Substitutions in a minibinder against the very short patch repair protein

The target is the very short patch repair protein, with this sequence: MSRIQSKNTTPEKTVRSLLHQMGYRFRLHRKKLSGKPDIILPKYKSVVFVHGCFWHRHKNCKDATTPKSNTAFWKKKFKLNVERDKKNQKELHRQGWKLIIIWQCEIIDLQRLALKLKRKLII

The starting minibinder has this sequence: QSLEEQMEELFEEFESLIIAIEEEIEEQGGEGAEEEEEEEFEDIMEYIERTMWAIRQRMEEEERRQ

Predicted structure:
Amino acid sequence: MSRIQSKNTTPEKTVRSLLHQMGYRFRLHRKKLSGKPDIILPKYKSVVFVHGCFWHRHKNCKDATTPKSNTAFWKKKFKLNVERDKKNQKELHRQGWKLIIIWQCEIIDLQRLALKLKRKLII
Amino acid sequence: QSLEEQMEELFEEFESLIIAIEEEIEEQGGEGAEEEEEEEFEDIMEYIERTMWAIRQRMEEEERRQ
């Protein structure tokens, strides 16, 4: 409870811990796959990306704040990153991988997150 | 200073960090970023994401108290 914030908890570690608790076997990031997925589940031919809502532009999300100054700079950086995401996702799909995107804001409700993962991780 | 003003100041810091790492990549002569430089950029983006998330949580907590 109070120890969570002091353990250097990252969204990636939270998702890995949940998958482990649910009994899934997975491998950590492999640099050879496009986009360097955070989690790879070969049995399910699936990769998991844990996306920060700000940088990856989670639609309709309070955490995807848009800076009010230097807007041309930020608009360009966001566009390039979203385009890179799309390119990586397309390549992974072409190679037969199923993609699961977990947004950082989704880790707050672990029961809902577990249901999402169970639904998407089917053979 | 309001949480909104703190957030805008952090955006200025984030912009400076991004520019600095991009300049380091150029100074090392790598137009195609090397894997280590790409990982450093990603580390900076993770820092930015955690900072933004923490501020958003504080703003939501203040809204609940109002």

All structures and effects on binding described here are computed predictions, and none was measured in an experiment.

1. With I18→F, the binder is expected to bind less tightly than the baseline, which is the best design so far and at this point the starting sequence. On the binder's first helix, I18 rests against the target's F73 and W74. Phenylalanine keeps both and also reaches W55, but the binder's neighboring I19 loses touch with F73. The larger ring may disturb the local fit, so the baseline keeps its isoleucine.

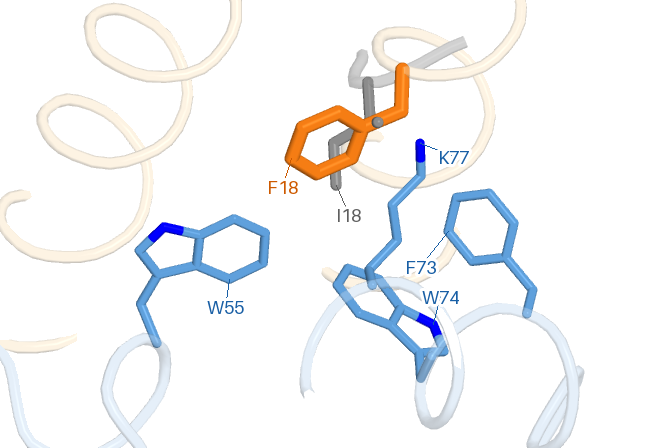
The I18→F site, with the old side chain in gray, the new one in orange, and target residues W55, F73, W74 and K77 in blue. Dashes in these pictures mark polar contacts in a single prediction; only those that persist from model to model count as bonds in the text.

2. The F11→H/R56→I change is predicted to hurt binding severely. In the baseline, F11 on the first helix nestles among the target's F54, T65, P67 and W74, while R56 on the second helix lies along the target's K62 and D63 and hydrogen-bonds to the K62 backbone. The candidate cannot be placed reliably on the target. Histidine brings polarity to a largely nonpolar site and isoleucine cannot make arginine's hydrogen bond, so either could be responsible.

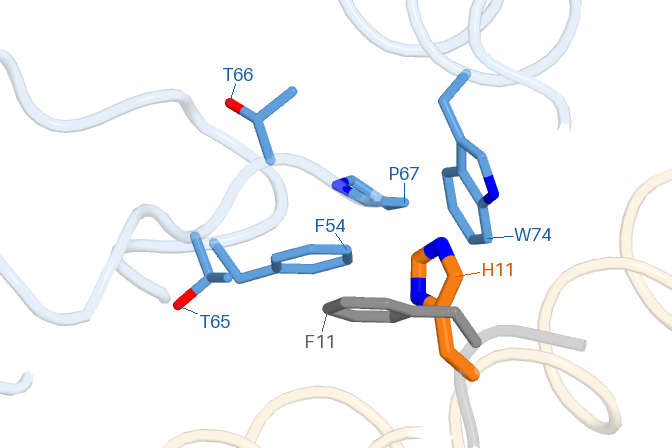
F11→H laid onto the earlier design's pose, with target residues F54, T65, T66, P67 and W74.

3. For F11→L/E46→R, the predicted verdict on binding is unfavorable. Of the four target residues that the phenylalanine touches, leucine retains only P67, and the binder's I48 loses the target's F54. On the second helix, arginine replaces a glutamate that sits near the target's like-charged E12, and it forms salt bridges with that residue and the target's D38. Lost packing may outweigh the better charge pairing, although this candidate cannot separate the two substitutions.

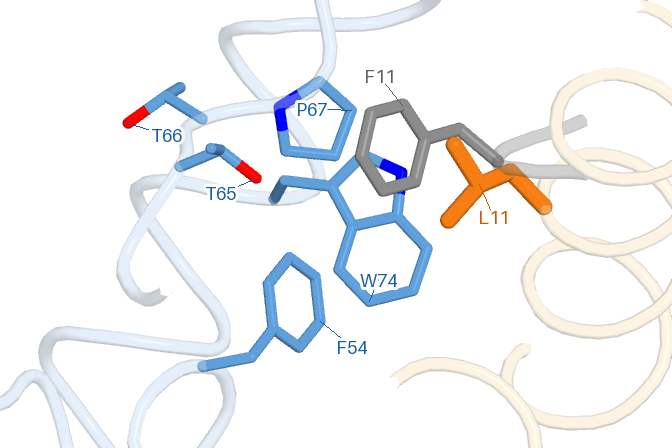
F11→L beside target residues F54, T65, T66, P67 and W74.

4. Once E4→D/E49→S is in place, the binder is modelled as holding the target more loosely. Near the start of the first helix, E4 forms a salt bridge with the target's K68, which the shorter aspartate only grazes. On the second helix, E49 lies against the target's G52, F54 and W55 and hydrogen-bonds to the backbone of C53, F54 and W55. Serine keeps only the G52 contact and the bond to W55. Both substitutions sacrifice reach, and new contacts elsewhere apparently do not compensate.

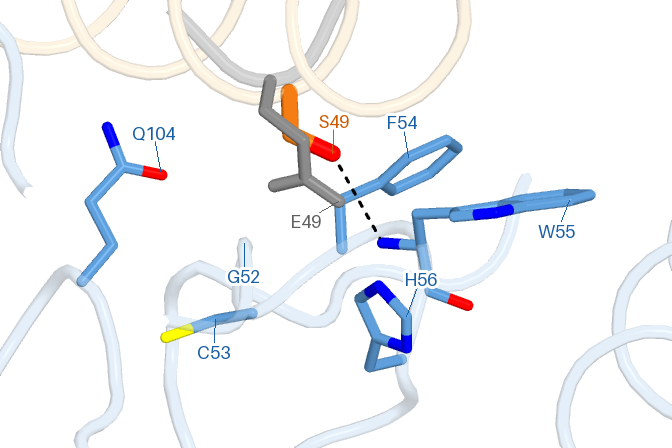
E49→S with target residues G52, C53, F54, W55, H56 and Q104.

5. The E8→Q candidate is predicted to bind the target less avidly than the baseline. E8, on the binder's first helix, leans against K68 in a target loop and hydrogen-bonds to its backbone. Glutamine is nearly the same size and stays in contact, but the hydrogen bond disappears. A backbone NH is well served by a charged acceptor, which suggests that the carboxylate matters here as well as the length.

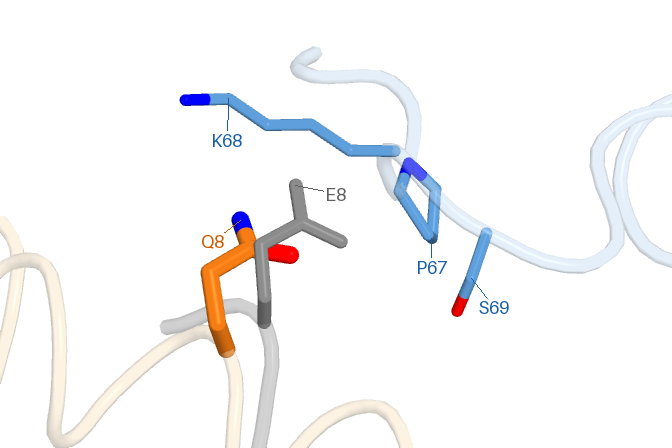
E8→Q next to target residues P67, K68 and S69.

6. With F41→V/E49→D, the binder is expected to bind about as tightly as before. F41, on the second helix, only brushes the target's W55, and valine makes no lasting contact. Aspartate at 49 preserves the hydrogen bonds to the backbone of the target's C53, F54 and W55, and its own backbone bonds to Q104. Unlike serine, it keeps a carboxylate, which probably explains why the network survives. With no clear gain, the baseline stays.

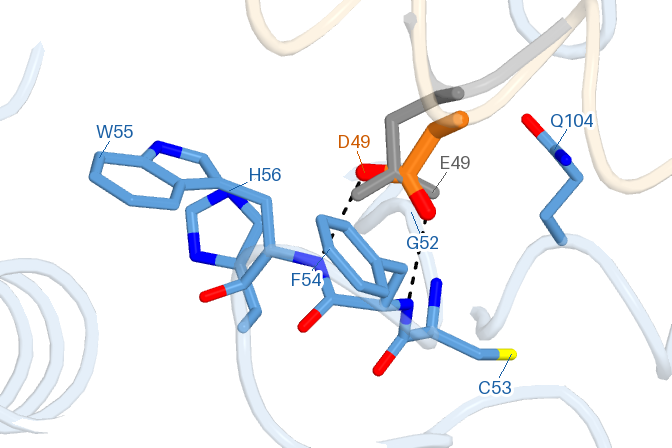
E49→D among target residues G52, C53, F54, W55, H56 and Q104.

7. The I18→M/A54→P change is computed to hurt binding greatly, and no dependable pose emerges. Methionine replaces the isoleucine that meets the target's F73 and W74. The binder's A54 has no regular contact with the target, but it lies within the second helix, close to the binder's interface residues W53 and R56. Proline lacks the backbone NH that a helix needs, so it could disrupt the interface by distorting its support.

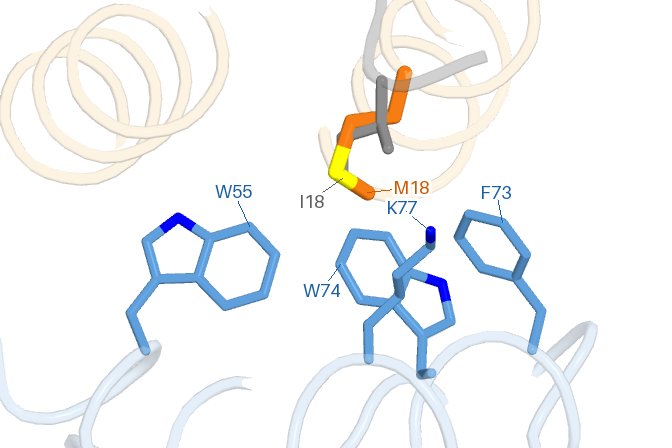
I18→M with target residues W55, F73, W74 and K77.

8. Looking at F11→K, the predicted binding verdict is unfavorable. The model gives no trustworthy placement, so the new contacts cannot be read. The original phenylalanine sits among the target's F54, T65, P67 and W74, none of which offers a negative charge to pair with lysine. The likely problem is the cost of burying a charged group in these mostly hydrophobic surroundings.

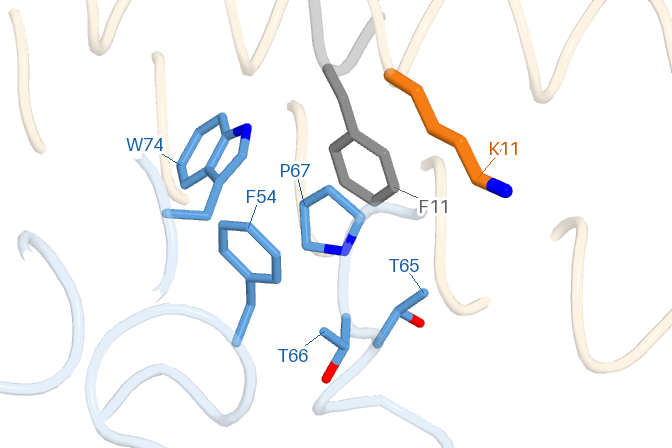
F11→K laid onto the earlier design's pose, with target residues F54, T65, T66, P67 and W74.

9. Once it carries W53→T/R56→Y, the binder is predicted to bind far more loosely. In the baseline, W53 on the second helix covers the target's Q104 and I108, and R56 engages the target's K62 and D63. Threonine offers much less surface than tryptophan, and tyrosine lacks arginine's positive charge and flexibility. The complex is too uncertain to show which loss matters more. This candidate and candidate 2 both replace R56 and fare very poorly, but each also carries a second substitution.

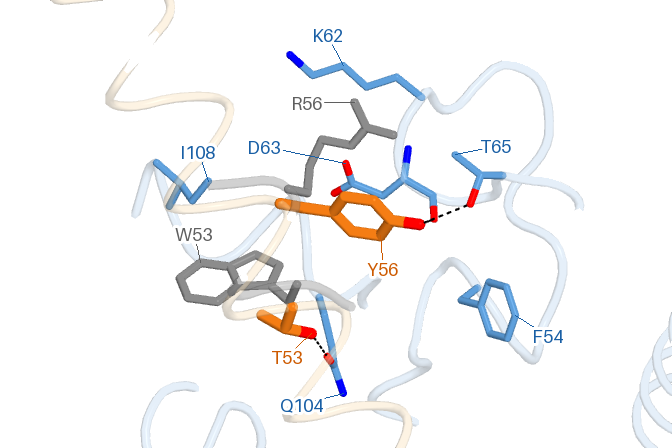
R56→Y and W53→T with target residues F54, K62, D63, T65, Q104 and I108.

10. The I18→M candidate is predicted to bind less avidly than the baseline. Methionine retains the target's F73 and W74 and adds K77, so the contacts alone do not explain the decline. Its flexible chain may fit less snugly than branched isoleucine. The loss is smaller than in candidate 7, which points to the proline as the source of the additional damage there.

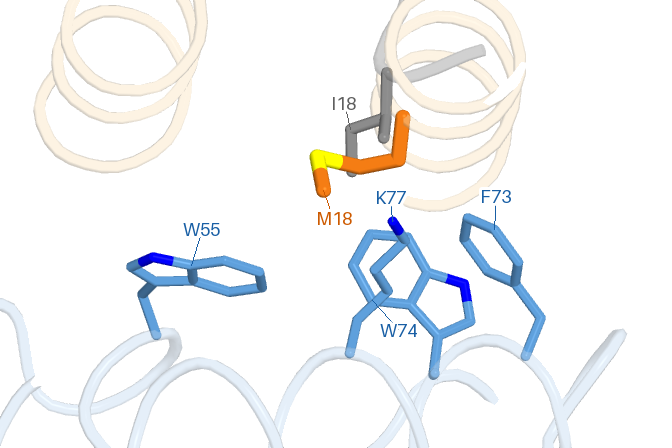
I18→M beside target residues W55, F73, W74 and K77.

11. With E8→T, the binder is expected to bind less tightly. Threonine has no steady contact with the target, giving up both the packing against K68 and the hydrogen bond to its backbone. The binder's E15 gains contact with the target's W74, including a hydrogen bond, evidently without making up the difference. As with glutamine, a neutral polar group seems a poor stand-in for this glutamate.

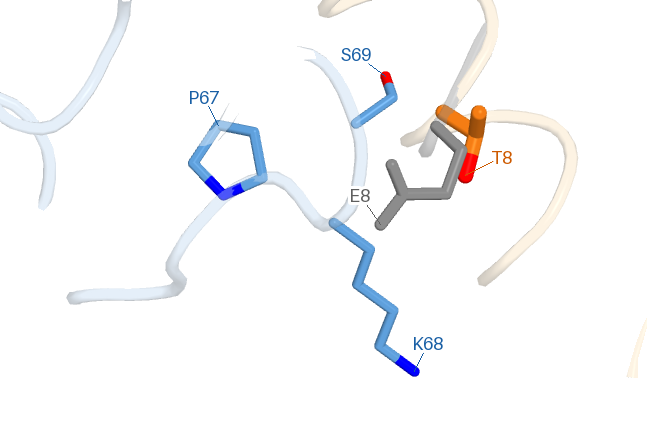
E8→T near target residues P67, K68 and S69.

12. The I18→V change is predicted to hurt binding. Valine keeps isoleucine's branching but is one carbon smaller, and it touches the target's F73 and K77 while losing W74. A new salt bridge between the binder's E42 and the target's R84 does not rescue it. Since larger, more flexible and smaller replacements all fall short, this site appears to select for shape as well as hydrophobicity.

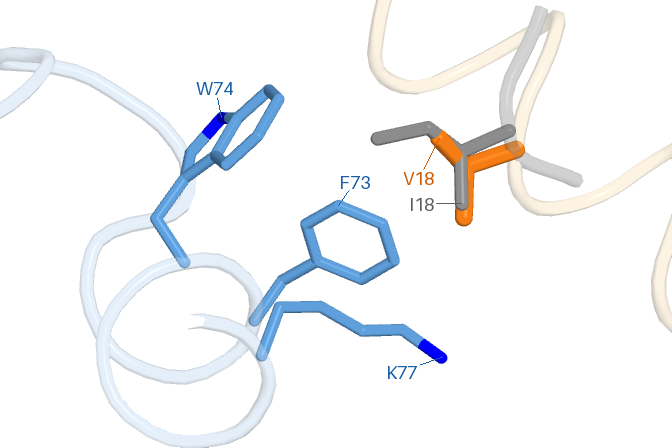
I18→V with target residues F73, W74 and K77.

13. For E49→L, the computed verdict on binding is unfavorable. Leucine still lies against the target's F54 and W55, but its side chain cannot hydrogen-bond to the backbone there. The binder shifts, so that its E8 leaves the target's K68 and its F14 leaves W74, while its E15 finds new bonds to the target's S69 and W74. Despite its aromatic neighbors, position 49 seems to act as a polar anchor that helps set the whole pose.

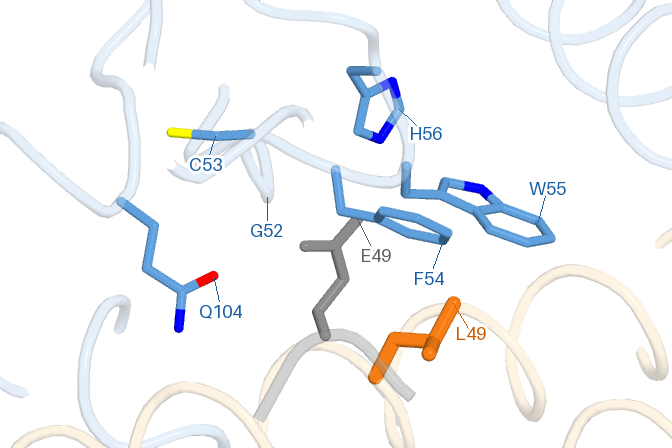
E49→L among target residues G52, C53, F54, W55, H56 and Q104.

14. Once E8→D/E15→A is introduced, the binder is modelled as binding more loosely. Aspartate keeps the charge at position 8 but makes only glancing contact with the target's K68 and S69. Further along the first helix, alanine gives up the hydrogen bond from E15 to the target's N70, while still touching N70 and F73 and adding W74. The other results at position 8 make the shortened acid a plausible culprit, but alanine's own effect is unresolved.

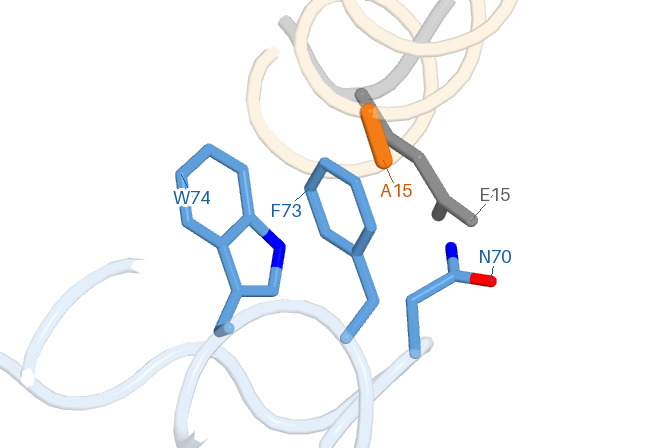
E15→A with target residues N70, F73 and W74.

15. The E46→K candidate is expected to bind about as well as the baseline. Lysine removes the like-charge pairing with the target's E12 and forms a salt bridge with the target's D38, while the binder's I48 loses contact with the target's F54. These effects may cancel, or the salt bridge may be worth little in competition with water. The baseline keeps E46.

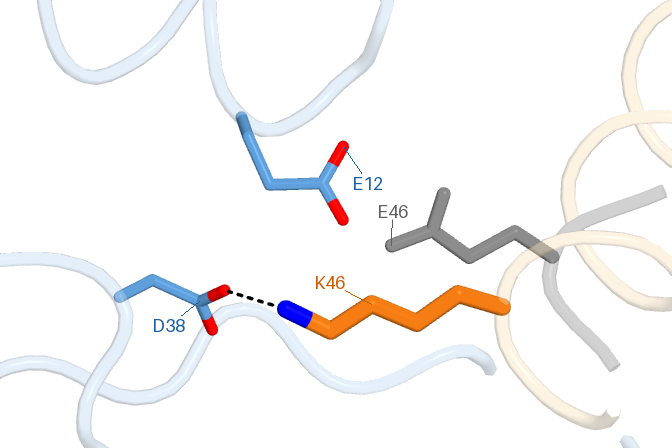
E46→K beside target residues E12 and D38.

16. With M52→F, the binder is expected to bind less tightly. Position 52, on the second helix, rests against the target's F54 both before and after, so the contacts offer no explanation. One possibility is that flexible methionine molds itself to the target's ring more easily than a second rigid ring can.

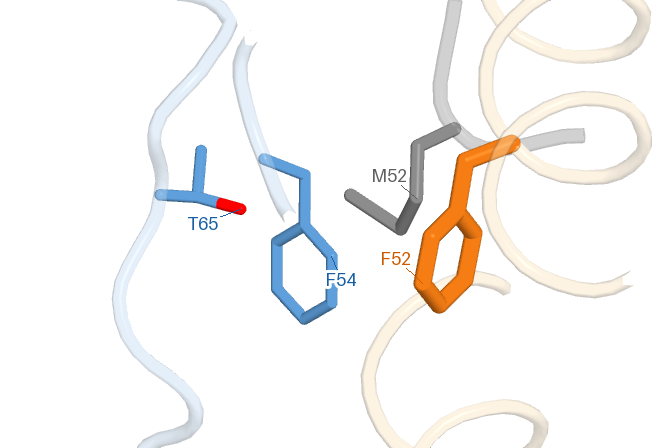
M52→F next to target residues F54 and T65.

17. The E15→A/M45→K change is predicted to help binding, and this candidate becomes the baseline. Alanine loses the target's N70 but sits against F73 and W74, where a small nonpolar group may suit better than an acid. On the second helix, lysine keeps methionine's contact with the target's W55 and also touches and hydrogen-bonds to H56. The binder's I48 gains W55, although its E49 loses its hold on F54. Neither substitution is tried alone, so the credit belongs to the pair.

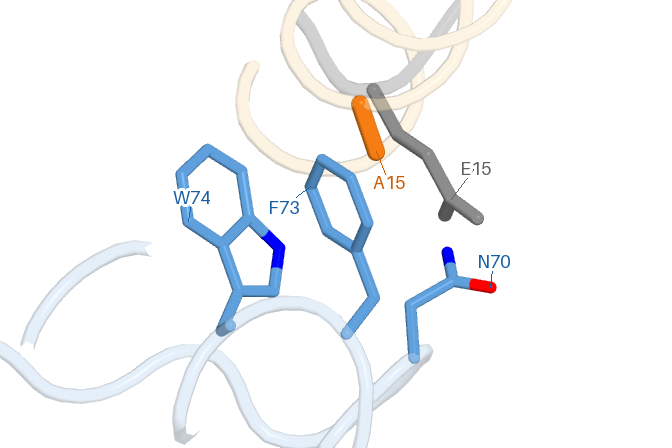
E15→A beside target residues N70, F73 and W74.

18. Looking at I18→F/K45→R, the predicted verdict is unfavorable against the new baseline. I18 now touches the target's W55, F73 and W74, and phenylalanine gives up W74. Arginine stays against W55 but loses lysine's contact and hydrogen bond with the target's H56. Phenylalanine also weakens predicted binding in candidate 1, so this result need not mean that arginine is harmful by itself. The baseline retains I18 and K45.

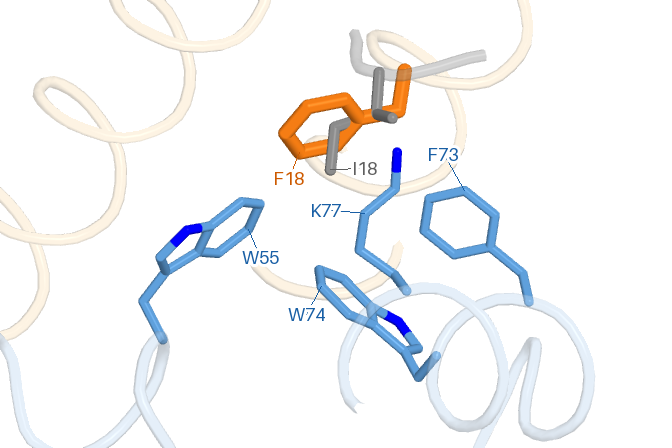
I18→F with target residues W55, F73, W74 and K77.

19. Once F11→L is made, the binder is predicted to bind more tightly, and the substitution is kept. In this baseline F11 touches the target's F54, T65 and P67, and leucine trades T65 for W74. The binder's K45 leaves the target's H56 and makes hydrogen bonds to N81 and, through its own backbone, to W55. In candidate 3 the same leucine touches only P67, but there it accompanies E46→R and lacks A15 and K45. Its value therefore seems to depend on the surrounding sequence.

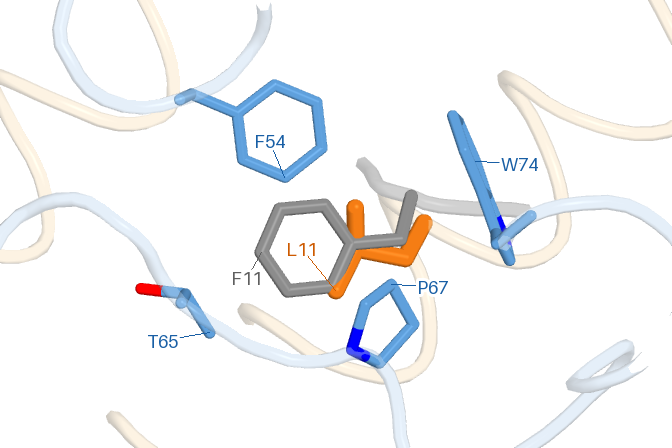
F11→L among target residues F54, T65, P67 and W74.

The best design overall carries F11→L/E15→A/M45→K. It is predicted to bind far better than the starting design, and its interface is modelled with confidence.

Its sequence is: QSLEEQMEELLEEFASLIIAIEEEIEEQGGEGAEEEEEEEFEDIKEYIERTMWAIRQRMEEEERRQ

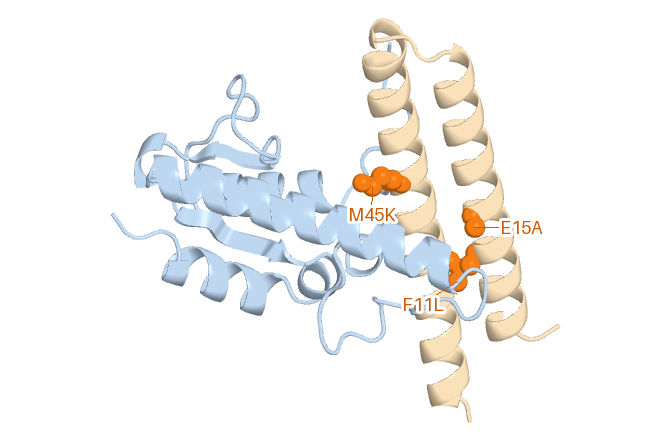
The whole final complex, with the target in pale blue, the binder in pale orange, and side chains that differ from the start as orange spheres.

For this target, the predictions favor closely fitted nonpolar side chains over its aromatic residues F54, W55, F73 and W74. The binder's L11, F14, A15, I18, I19, I48 and M52 supply that surface. Isoleucine is the best residue tried at 18, and methionine outperforms phenylalanine at 52. Leucine is preferred at 11 when A15 and K45 are present, and those two are supported as a pair, with the lysine offering a long chain against the target's W55 and a tip that can hydrogen-bond.

The predictions also favor polar anchors on the target's backbone. Binder position 49 wants a carboxylate for the target's C53 to W55 stretch, with aspartate tolerated in the one combination tried, and position 8 wants a full-length glutamate for the target's K68. The binder's E4, W53 and R56 are sensible to keep, although each is changed only alongside another residue.

The choices to avoid, on these predictions, are charged or polar residues at binder position 11, extra bulk at 18 or 52, neutral replacements at 8 or 49, and proline within the second helix. Adding salt bridges from position 46 brings no predicted gain.